# Editing a minibinder against ribonuclease VapC

Our target was the bacterial ribonuclease VapC.

Target sequence: MIVVDASVLANALADDSDDGERARARLLSENRLVAPELIDVEVASVFRRRWLAGDLDEERLALAIEDLAAVGIERMPMRQLMSRVIDLRRNVTPYDAVYVALAEVLGCSLLTADQRLALAPGPRCEIEALTSRR

Starting binder sequence: MKLKEFFKKMEETSPNKEKFEFAEENRGEIETLEELRELIEEIVGGMDSRDEFRLLGFLRNFSDEELVEEYR

Computed backbone of the complex, before any changes:
Amino acid sequence: MIVVDASVLANALADDSDDGERARARLLSENRLVAPELIDVEVASVFRRRWLAGDLDEERLALAIEDLAAVGIERMPMRQLMSRVIDLRRNVTPYDAVYVALAEVLGCSLLTADQRLALAPGPRCEIEALTSRR
Amino acid sequence: MKLKEFFKKMEETSPNKEKFEFAEENRGEIETLEELRELIEEIVGGMDSRDEFRLLGFLRNFSDEELVEEYR
Repeated sequence: MIVVDASVLANALADDSDDGERARARLLSENRLVAPELIDVEVASVFRRRWLAGDLDEERLALAIEDLAAVGIERMPMRQLMSRVIDLRRNVTPYDAVYVALAEVLGCSLLTADQRLALAPGPRCEIEALTSRR
Repeated sequence: MKLKEFFKKMEETSPNKEKFEFAEENRGEIETLEELRELIEEIVGGMDSRDEFRLLGFLRNFSDEELVEEYR
């Protein structure tokens, strides 16, 4: 079981490079994928930014949104996490902290493509960074 | 989405459409979970990682018992 953030899921759904390959392989290696309900909005925001930048065409965006709805990820409510989210505020934004807090409650790792989040002080879960190698 | 609807969508949107056409042609022959798993392994073989993730990712929505019933 692992908590997945929007950076990894967006790569799995919409990235044809090595980043996408790593995300897909890593996600398929886990028996259970879990995320806060926020993940759907955050992934859509990533897709919109890539489309605006010319890095994701309209046809691929439409397919990726359908795939987002279809993929078997357990979405979890966030309301009970908010006290811990605020405790993390010195070093972790609430947008990232909700994933951290969920991983802490579930007693599992957080999977992210963001190295800065993986190195942030404050979290009490393991954070696995799935990043590009040069 | 129902499993049959997903397979039809993959057939329409995947470069691997022939694999999903094959699965549809064999639907009536699948009676057990083991037979279904063998079919899935066969169609996933040689599939690009994106279509593999789309298929296997979607199948996570179903228990083993649900998979056979929903496929048939």

All structures and binding effects described here were computed, and none was measured.

## Lysine 9 to leucine, leucine 56 to isoleucine, asparagine 61 to glycine

Our first candidate, with these three binder edits, scored far below the starting design, which remained the current lead. In that design, Lys9 on helix 1 formed a salt bridge with target Glu66. On helix 4, Leu56 rested against target Leu28, and Asn61 hydrogen-bonded to the backbone of target Ala70. The candidate had no reliable placement, but leucine and glycine could not have supplied those polar side-chain contacts.

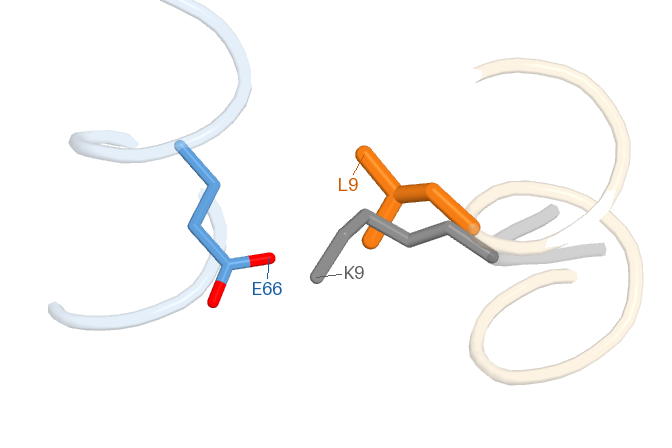
Lysine 9 to leucine near target Glu66, with the old side chain gray, the new one orange and target residues blue. Throughout, dashed lines are the polar contacts of just the one model drawn; the text counts only contacts that most of the models share.

## Lysine 9 to arginine, arginine 50 to glutamate, phenylalanine 58 to methionine

These edits were predicted to destabilize the complex greatly. Yet the binder's Arg9 paired with both Glu66 and Asp67 of the target, and Met58 kept the contact with target Ala70. Glu50, on helix 4, gained salt bridges to target Arg24 and Arg60, but gave up the one to Asp67 and sat near the negative Asp16. The binder's Arg54 also came close to the target's Arg60. Those repulsions may have outweighed the gains.

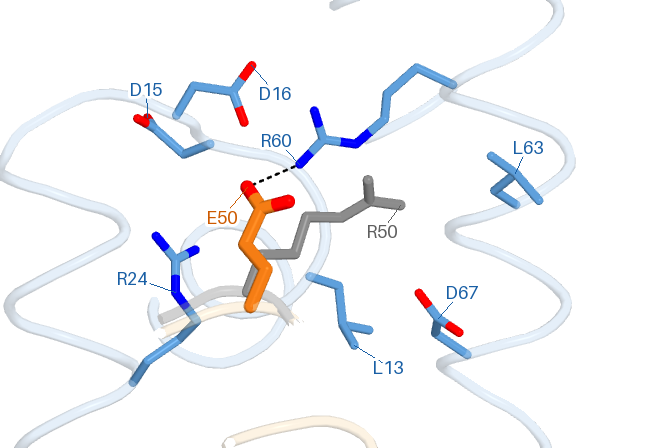
Arginine 50 to glutamate, with target Asp16, Arg24, Arg60 and Asp67.

## Serine 49 to glycine, arginine 50 to serine, arginine 60 to isoleucine

This combination was expected to reduce affinity sharply. In the current lead, the binder's own Arg60, on helix 4, hydrogen-bonded to the backbone of target Leu27, Leu28, Glu30 and Asn31, which an isoleucine side chain cannot do. Ser49's hydrogen bond to target Arg24 and Arg50's salt bridge were presumably sacrificed too, although the candidate's position was uncertain.

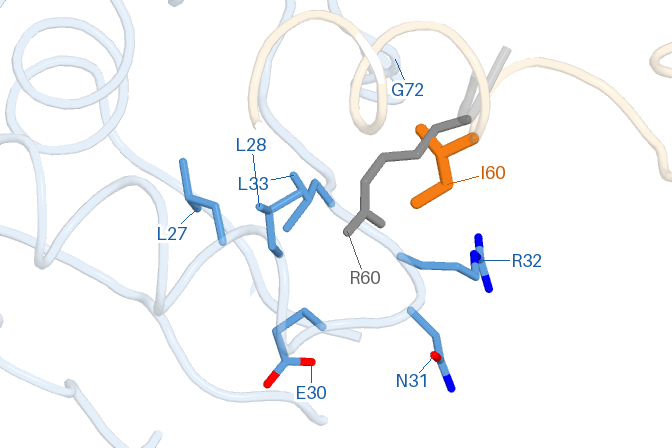
Arginine 60 to isoleucine, overlaid on the earlier pose beside target Leu27, Leu28, Glu30 and Asn31.

## Serine 49 to glutamine, glutamate 52 to aspartate, arginine 60 to isoleucine

The computed effect was strongly unfavorable. No trustworthy pose emerged, and Ile60 again offered no side-chain hydrogen bonds. The binder's Glu52 had leaned on target Leu28, which the shorter aspartate might have struggled to reach.

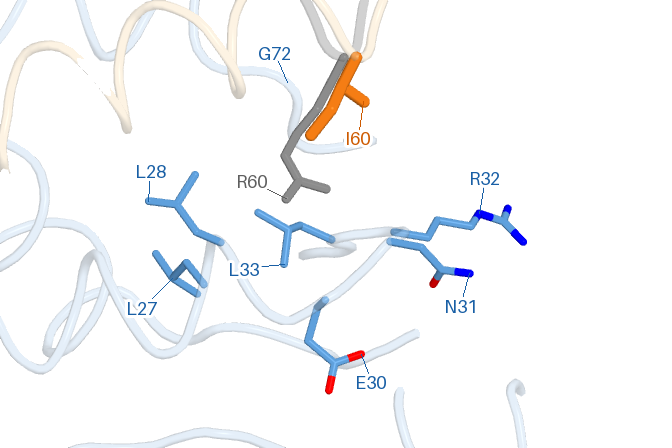
Arginine 60 to isoleucine, with target Leu27, Leu28, Glu30 and Asn31.

## Glutamate 52 to aspartate, leucine 56 to tyrosine, asparagine 61 to glutamine

Here the candidate scored far below the current lead. Its placement was unresolved, but both Glu52 and Leu56 had touched target Leu28, so that patch was altered twice. Glutamine kept Asn61's amide, though perhaps at the wrong distance from the target backbone.

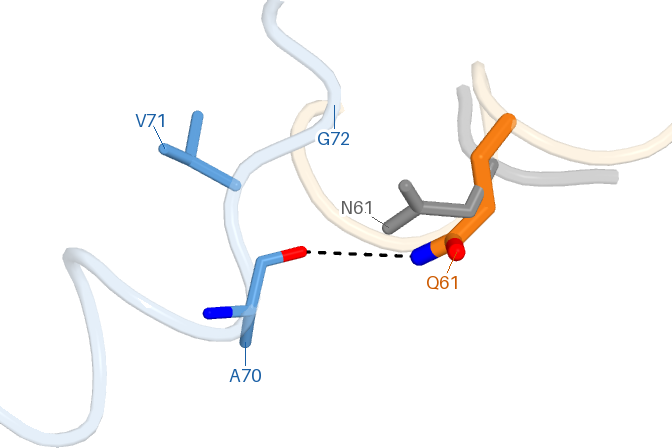
Asparagine 61 to glutamine, with target Ala70, Val71 and Gly72.

## Phenylalanine 6 to isoleucine, phenylalanine 53 to valine, phenylalanine 58 to methionine

A large drop in affinity was expected. The binder's Phe53, on helix 4, had nestled among target Ala12, Leu13, Arg24, Leu27, Leu28 and Val71, a mostly hydrophobic pocket that valine would probably underfill. Phe58 had rested on target Ala70, and Phe6 had only grazed it. No dependable pose showed the replacements' contacts.

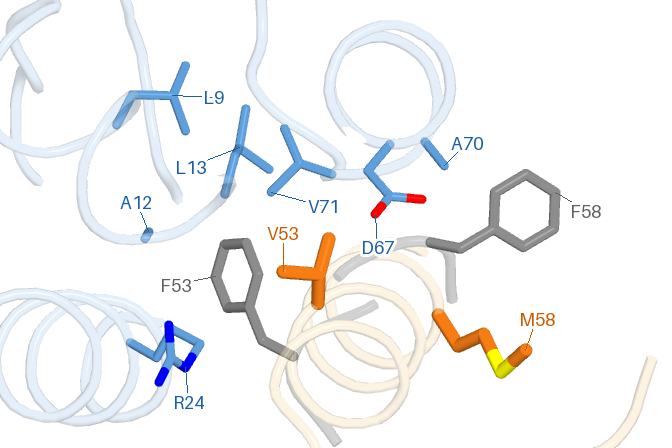
Phenylalanine 53 to valine and phenylalanine 58 to methionine, with target Ala12, Leu13, Ala70 and Val71.

## Glutamate 52 to proline, phenylalanine 53 to leucine, arginine 54 to lysine

We saw a predicted severe destabilization of the complex. The candidate could not be placed with confidence. Proline may have distorted helix 4, leucine offered the pocket less surface, and lysine may have imperfectly replaced Arg54's packing and salt bridge with target Asp67.

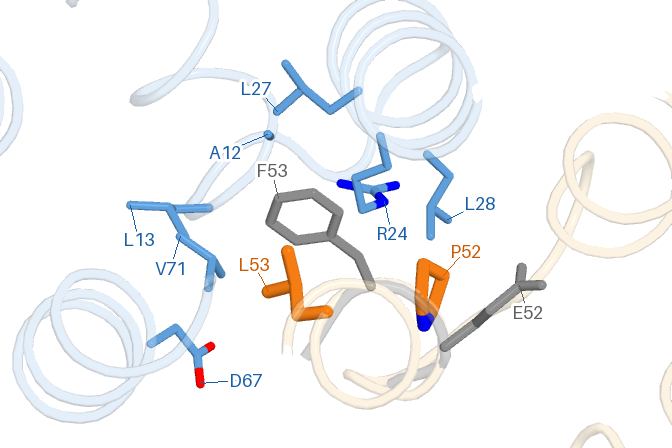
Phenylalanine 53 to leucine and glutamate 52 to proline, with target Leu27, Leu28 and Val71.

## Serine 49 to tryptophan, arginine 50 to glutamine, phenylalanine 58 to valine

This set was computed to be highly unfavorable. With no clear pose, we could only infer why: tryptophan might crowd target Arg24, glutamine lacked the charge to pair with Asp67, and valine offered Ala70 less cover.

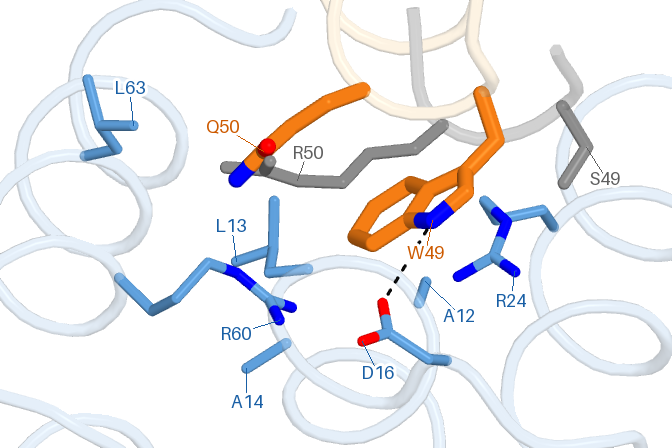
Serine 49 to tryptophan and arginine 50 to glutamine, with target Asp16, Arg24 and Arg60.

## Lysine 9 to tyrosine, glycine 45 to glutamate, arginine 60 to lysine

This candidate was expected to enhance affinity, and it became the current lead with all three edits. The binder's Tyr9 traded a salt bridge for packing against target Leu63 and Glu66, plus a hydrogen bond to Asp67. Lys60 kept only the backbone hydrogen bond to target Glu30, while lying against Leu28, Leu33 and Gly72. Glu45, in a loop, made no lasting contact. Elsewhere, Phe6 settled onto target Ala70 and Phe53 lost touch with Leu13. Broader packing plausibly helped, but no edit was isolated.

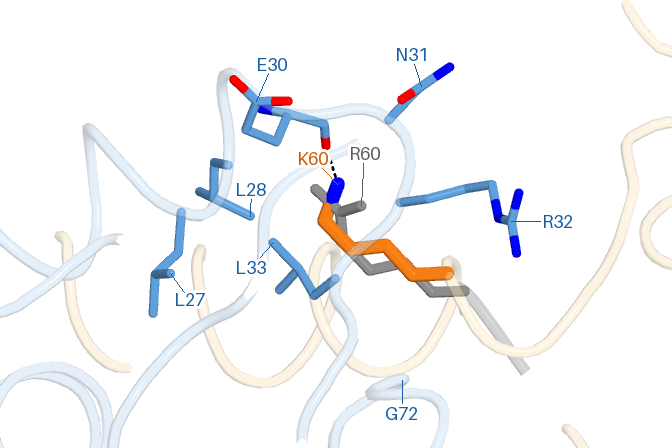
Arginine 60 to lysine, with target Leu28, Glu30, Leu33 and Gly72.

## Phenylalanine 53 to glycine, arginine 54 to leucine, asparagine 61 to aspartate

Predicted affinity fell steeply. No credible pose remained, but glycine would have emptied the target's pocket, leucine could not pair with Asp67, and aspartate could not ordinarily donate a hydrogen bond to Ala70's backbone.

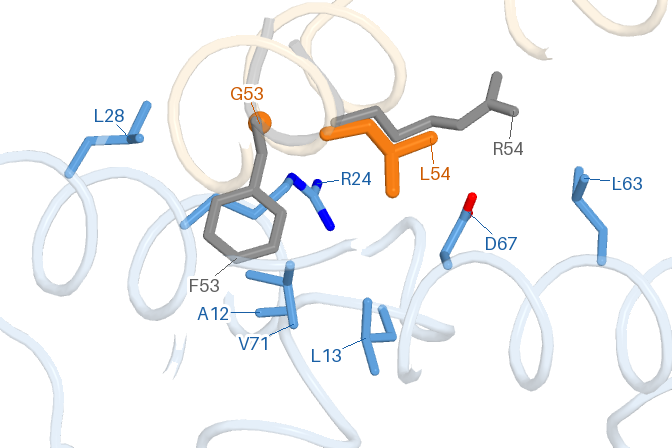
Phenylalanine 53 to glycine and arginine 54 to leucine, overlaid on the earlier pose near target Leu28, Asp67 and Val71.

## Phenylalanine 6 to alanine, arginine 54 to lysine, asparagine 61 to glutamine

The candidate scored far below the current lead. Its pose was uncertain, and alanine probably surrendered Phe6's packing on target Ala70. The other edits preserved charge or amide chemistry, but changed the geometry offered to target Asp67 and Ala70.

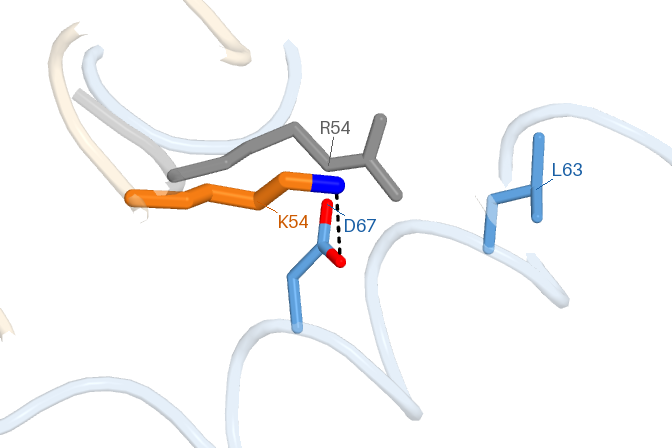
Arginine 54 to lysine, with target Leu63 and Asp67.

## Tyrosine 9 to phenylalanine, phenylalanine 22 to tyrosine, serine 49 to aspartate

Affinity was expected to stay about the same, so we kept the current lead. The binder's Phe9 still covered target Leu63 and Glu66 without the hydrogen bond to Asp67, suggesting that the ring mattered more than the hydroxyl. Asp49 formed a salt bridge with target Arg24 but approached Glu21, possibly canceling the benefit. Position 22, on helix 2, stayed off the interface.

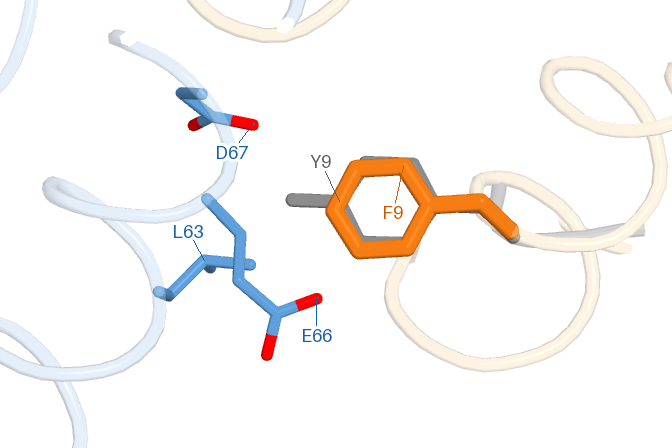
Tyrosine 9 to phenylalanine, with target Leu63, Glu66 and Asp67.

## Arginine 54 to lysine, lysine 60 to glutamine, asparagine 61 to glutamine

Together these were predicted to destabilize the complex severely. No reliable pose was found. All three positions had made polar contacts, to target Asp67, Glu30 and Ala70 respectively, and merely staying polar was apparently insufficient.

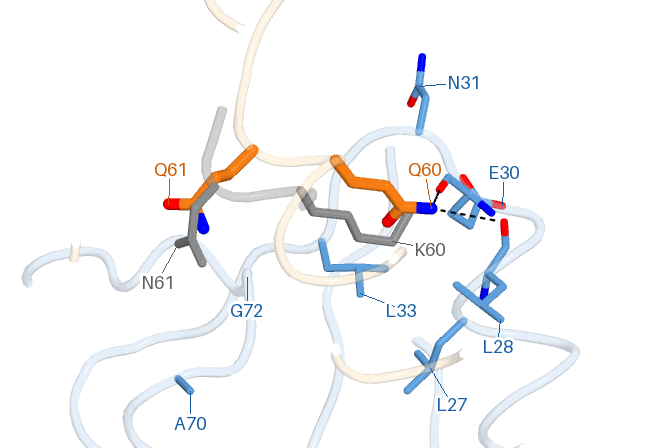
Lysine 60 to glutamine and asparagine 61 to glutamine, with target Glu30, Ala70 and Gly72.

## Tyrosine 9 to threonine, phenylalanine 53 to serine, asparagine 61 to isoleucine

The result was computed to be very unfavorable. Though its placement was unclear, this binder had lost two rings that covered target surface, along with the amide that bonded to target Ala70.

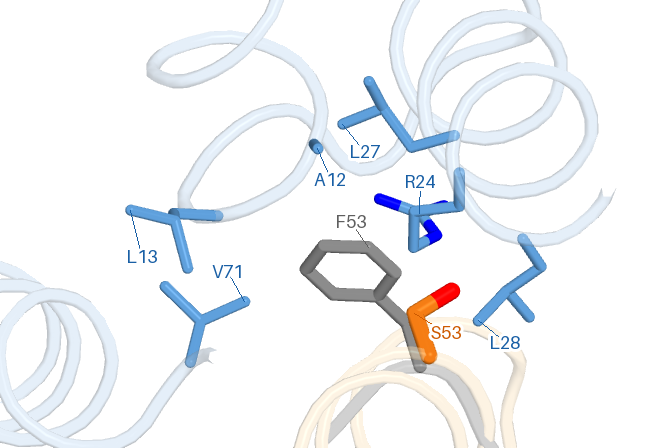
Phenylalanine 53 to serine, overlaid on the earlier pose among target Ala12, Leu27, Leu28 and Val71.

## Lysine 4 to isoleucine, glutamate 11 to arginine, glutamate 70 to glutamine

This candidate scored roughly level with the current lead and was not adopted. These binder positions, on helices 1 and 5, had no persistent target contact before or after, which fitted that outcome.

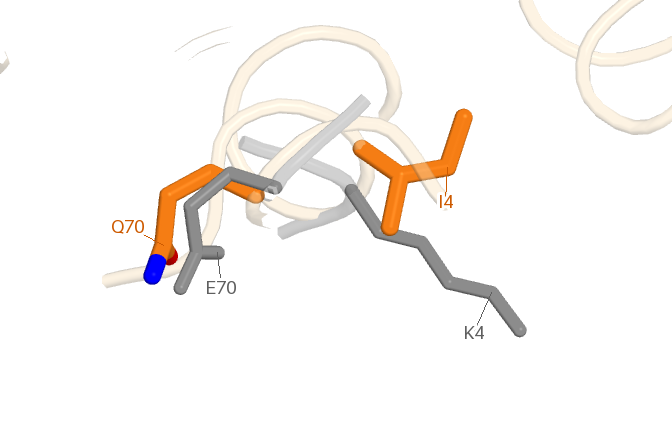
Lysine 4 to isoleucine and glutamate 70 to glutamine, with no target residue close enough to draw.

## Tyrosine 9 to lysine, phenylalanine 58 to tyrosine, lysine 60 to methionine

These edits were expected to reduce affinity. The binder's Lys9 recovered its salt bridge with target Glu66 but lost the ring's contacts. Met60 still touched target Leu33 and Gly72, but neither Leu28 nor the Glu30 backbone. Tyr58 stayed on target Ala70, while Phe6 left it. Several losses may have added up.

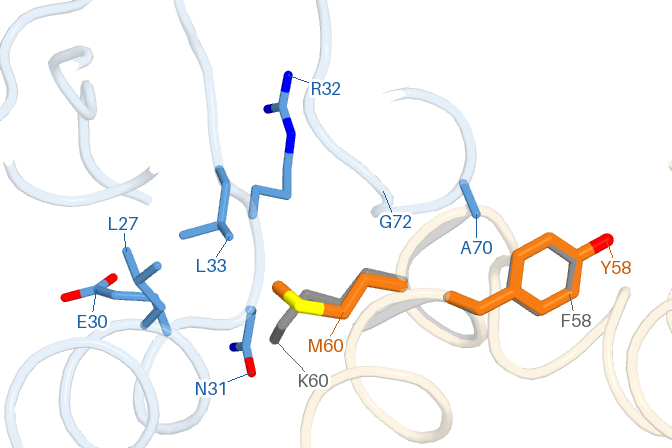
Lysine 60 to methionine and phenylalanine 58 to tyrosine, with target Glu30, Leu33, Ala70 and Gly72.

## Tyrosine 9 to isoleucine, serine 49 to aspartate, arginine 54 to tyrosine

The complex was predicted to be far less stable. No convincing pose appeared. Since Asp49 had been tolerated earlier, the likelier causes were losing the ring at binder position 9 or Arg54's salt bridge with target Asp67.

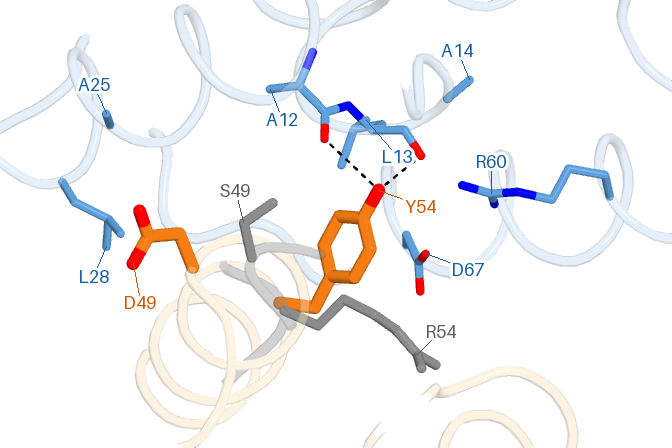
Arginine 54 to tyrosine and serine 49 to aspartate, with target Leu28, Arg60 and Asp67.

## Phenylalanine 22 to tyrosine, arginine 27 to leucine, methionine 47 to leucine

This candidate scored above the current lead and replaced it. None of these binder positions, two on helix 2 and one in a loop, steadily touched the target before or after, and Phe6 lost its packing on target Ala70. The contacts did not explain the gain; an effect on the binder's own fold was one possibility.

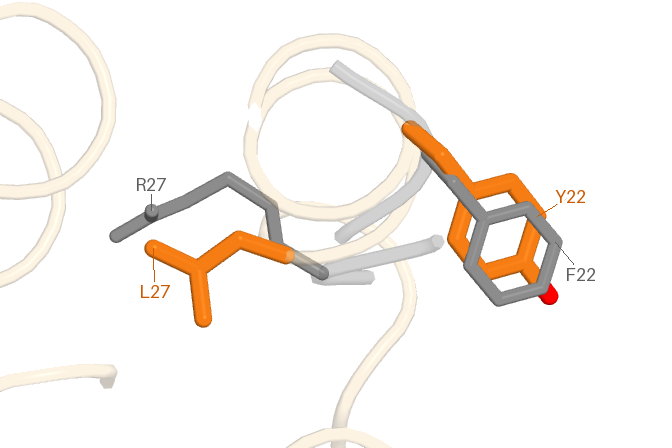
Phenylalanine 22 to tyrosine and arginine 27 to leucine, with no target residue close enough to draw.

## What this target wants from a binder

That last candidate was the best overall, scoring far above the start with a confidently predicted interface. It carried Tyr9, Glu45 and Lys60, together with Tyr22, Leu27 and Leu47.

Final binder sequence: MKLKEFFKYMEETSPNKEKFEYAEENLGEIETLEELRELIEEIVEGLDSRDEFRLLGFLKNFSDEELVEEYR

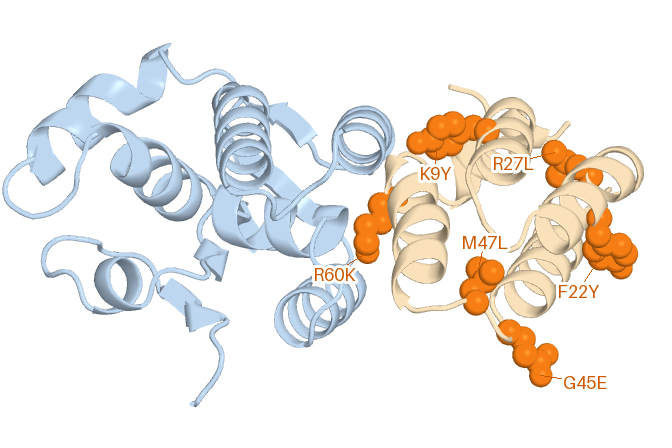
The final complex, with the target pale blue, the binder pale orange and side chains that differ from the start as orange spheres.

So what did the predictions favor? Edits always came in threes, making each preference an inference. Binder helix 4 carried most of the interface: Phe53 in the hydrophobic pocket, Glu52 and Leu56 against target Leu28, Phe58 on Ala70, and Arg50 and Arg54 paired with Asp67. The target's backbone took hydrogen bonds from Lys60, Asn61 and the never-edited Gly57. Helix 1 did best with an aromatic ring at position 9, over target Leu63 and Glu66, and position 49 tolerated serine or aspartate beside target Arg24.

The predictions argued against shrinking Phe53, removing the positive charge at binder positions 50 or 60, and replacing Arg54 or Asn61, even with close chemical relatives.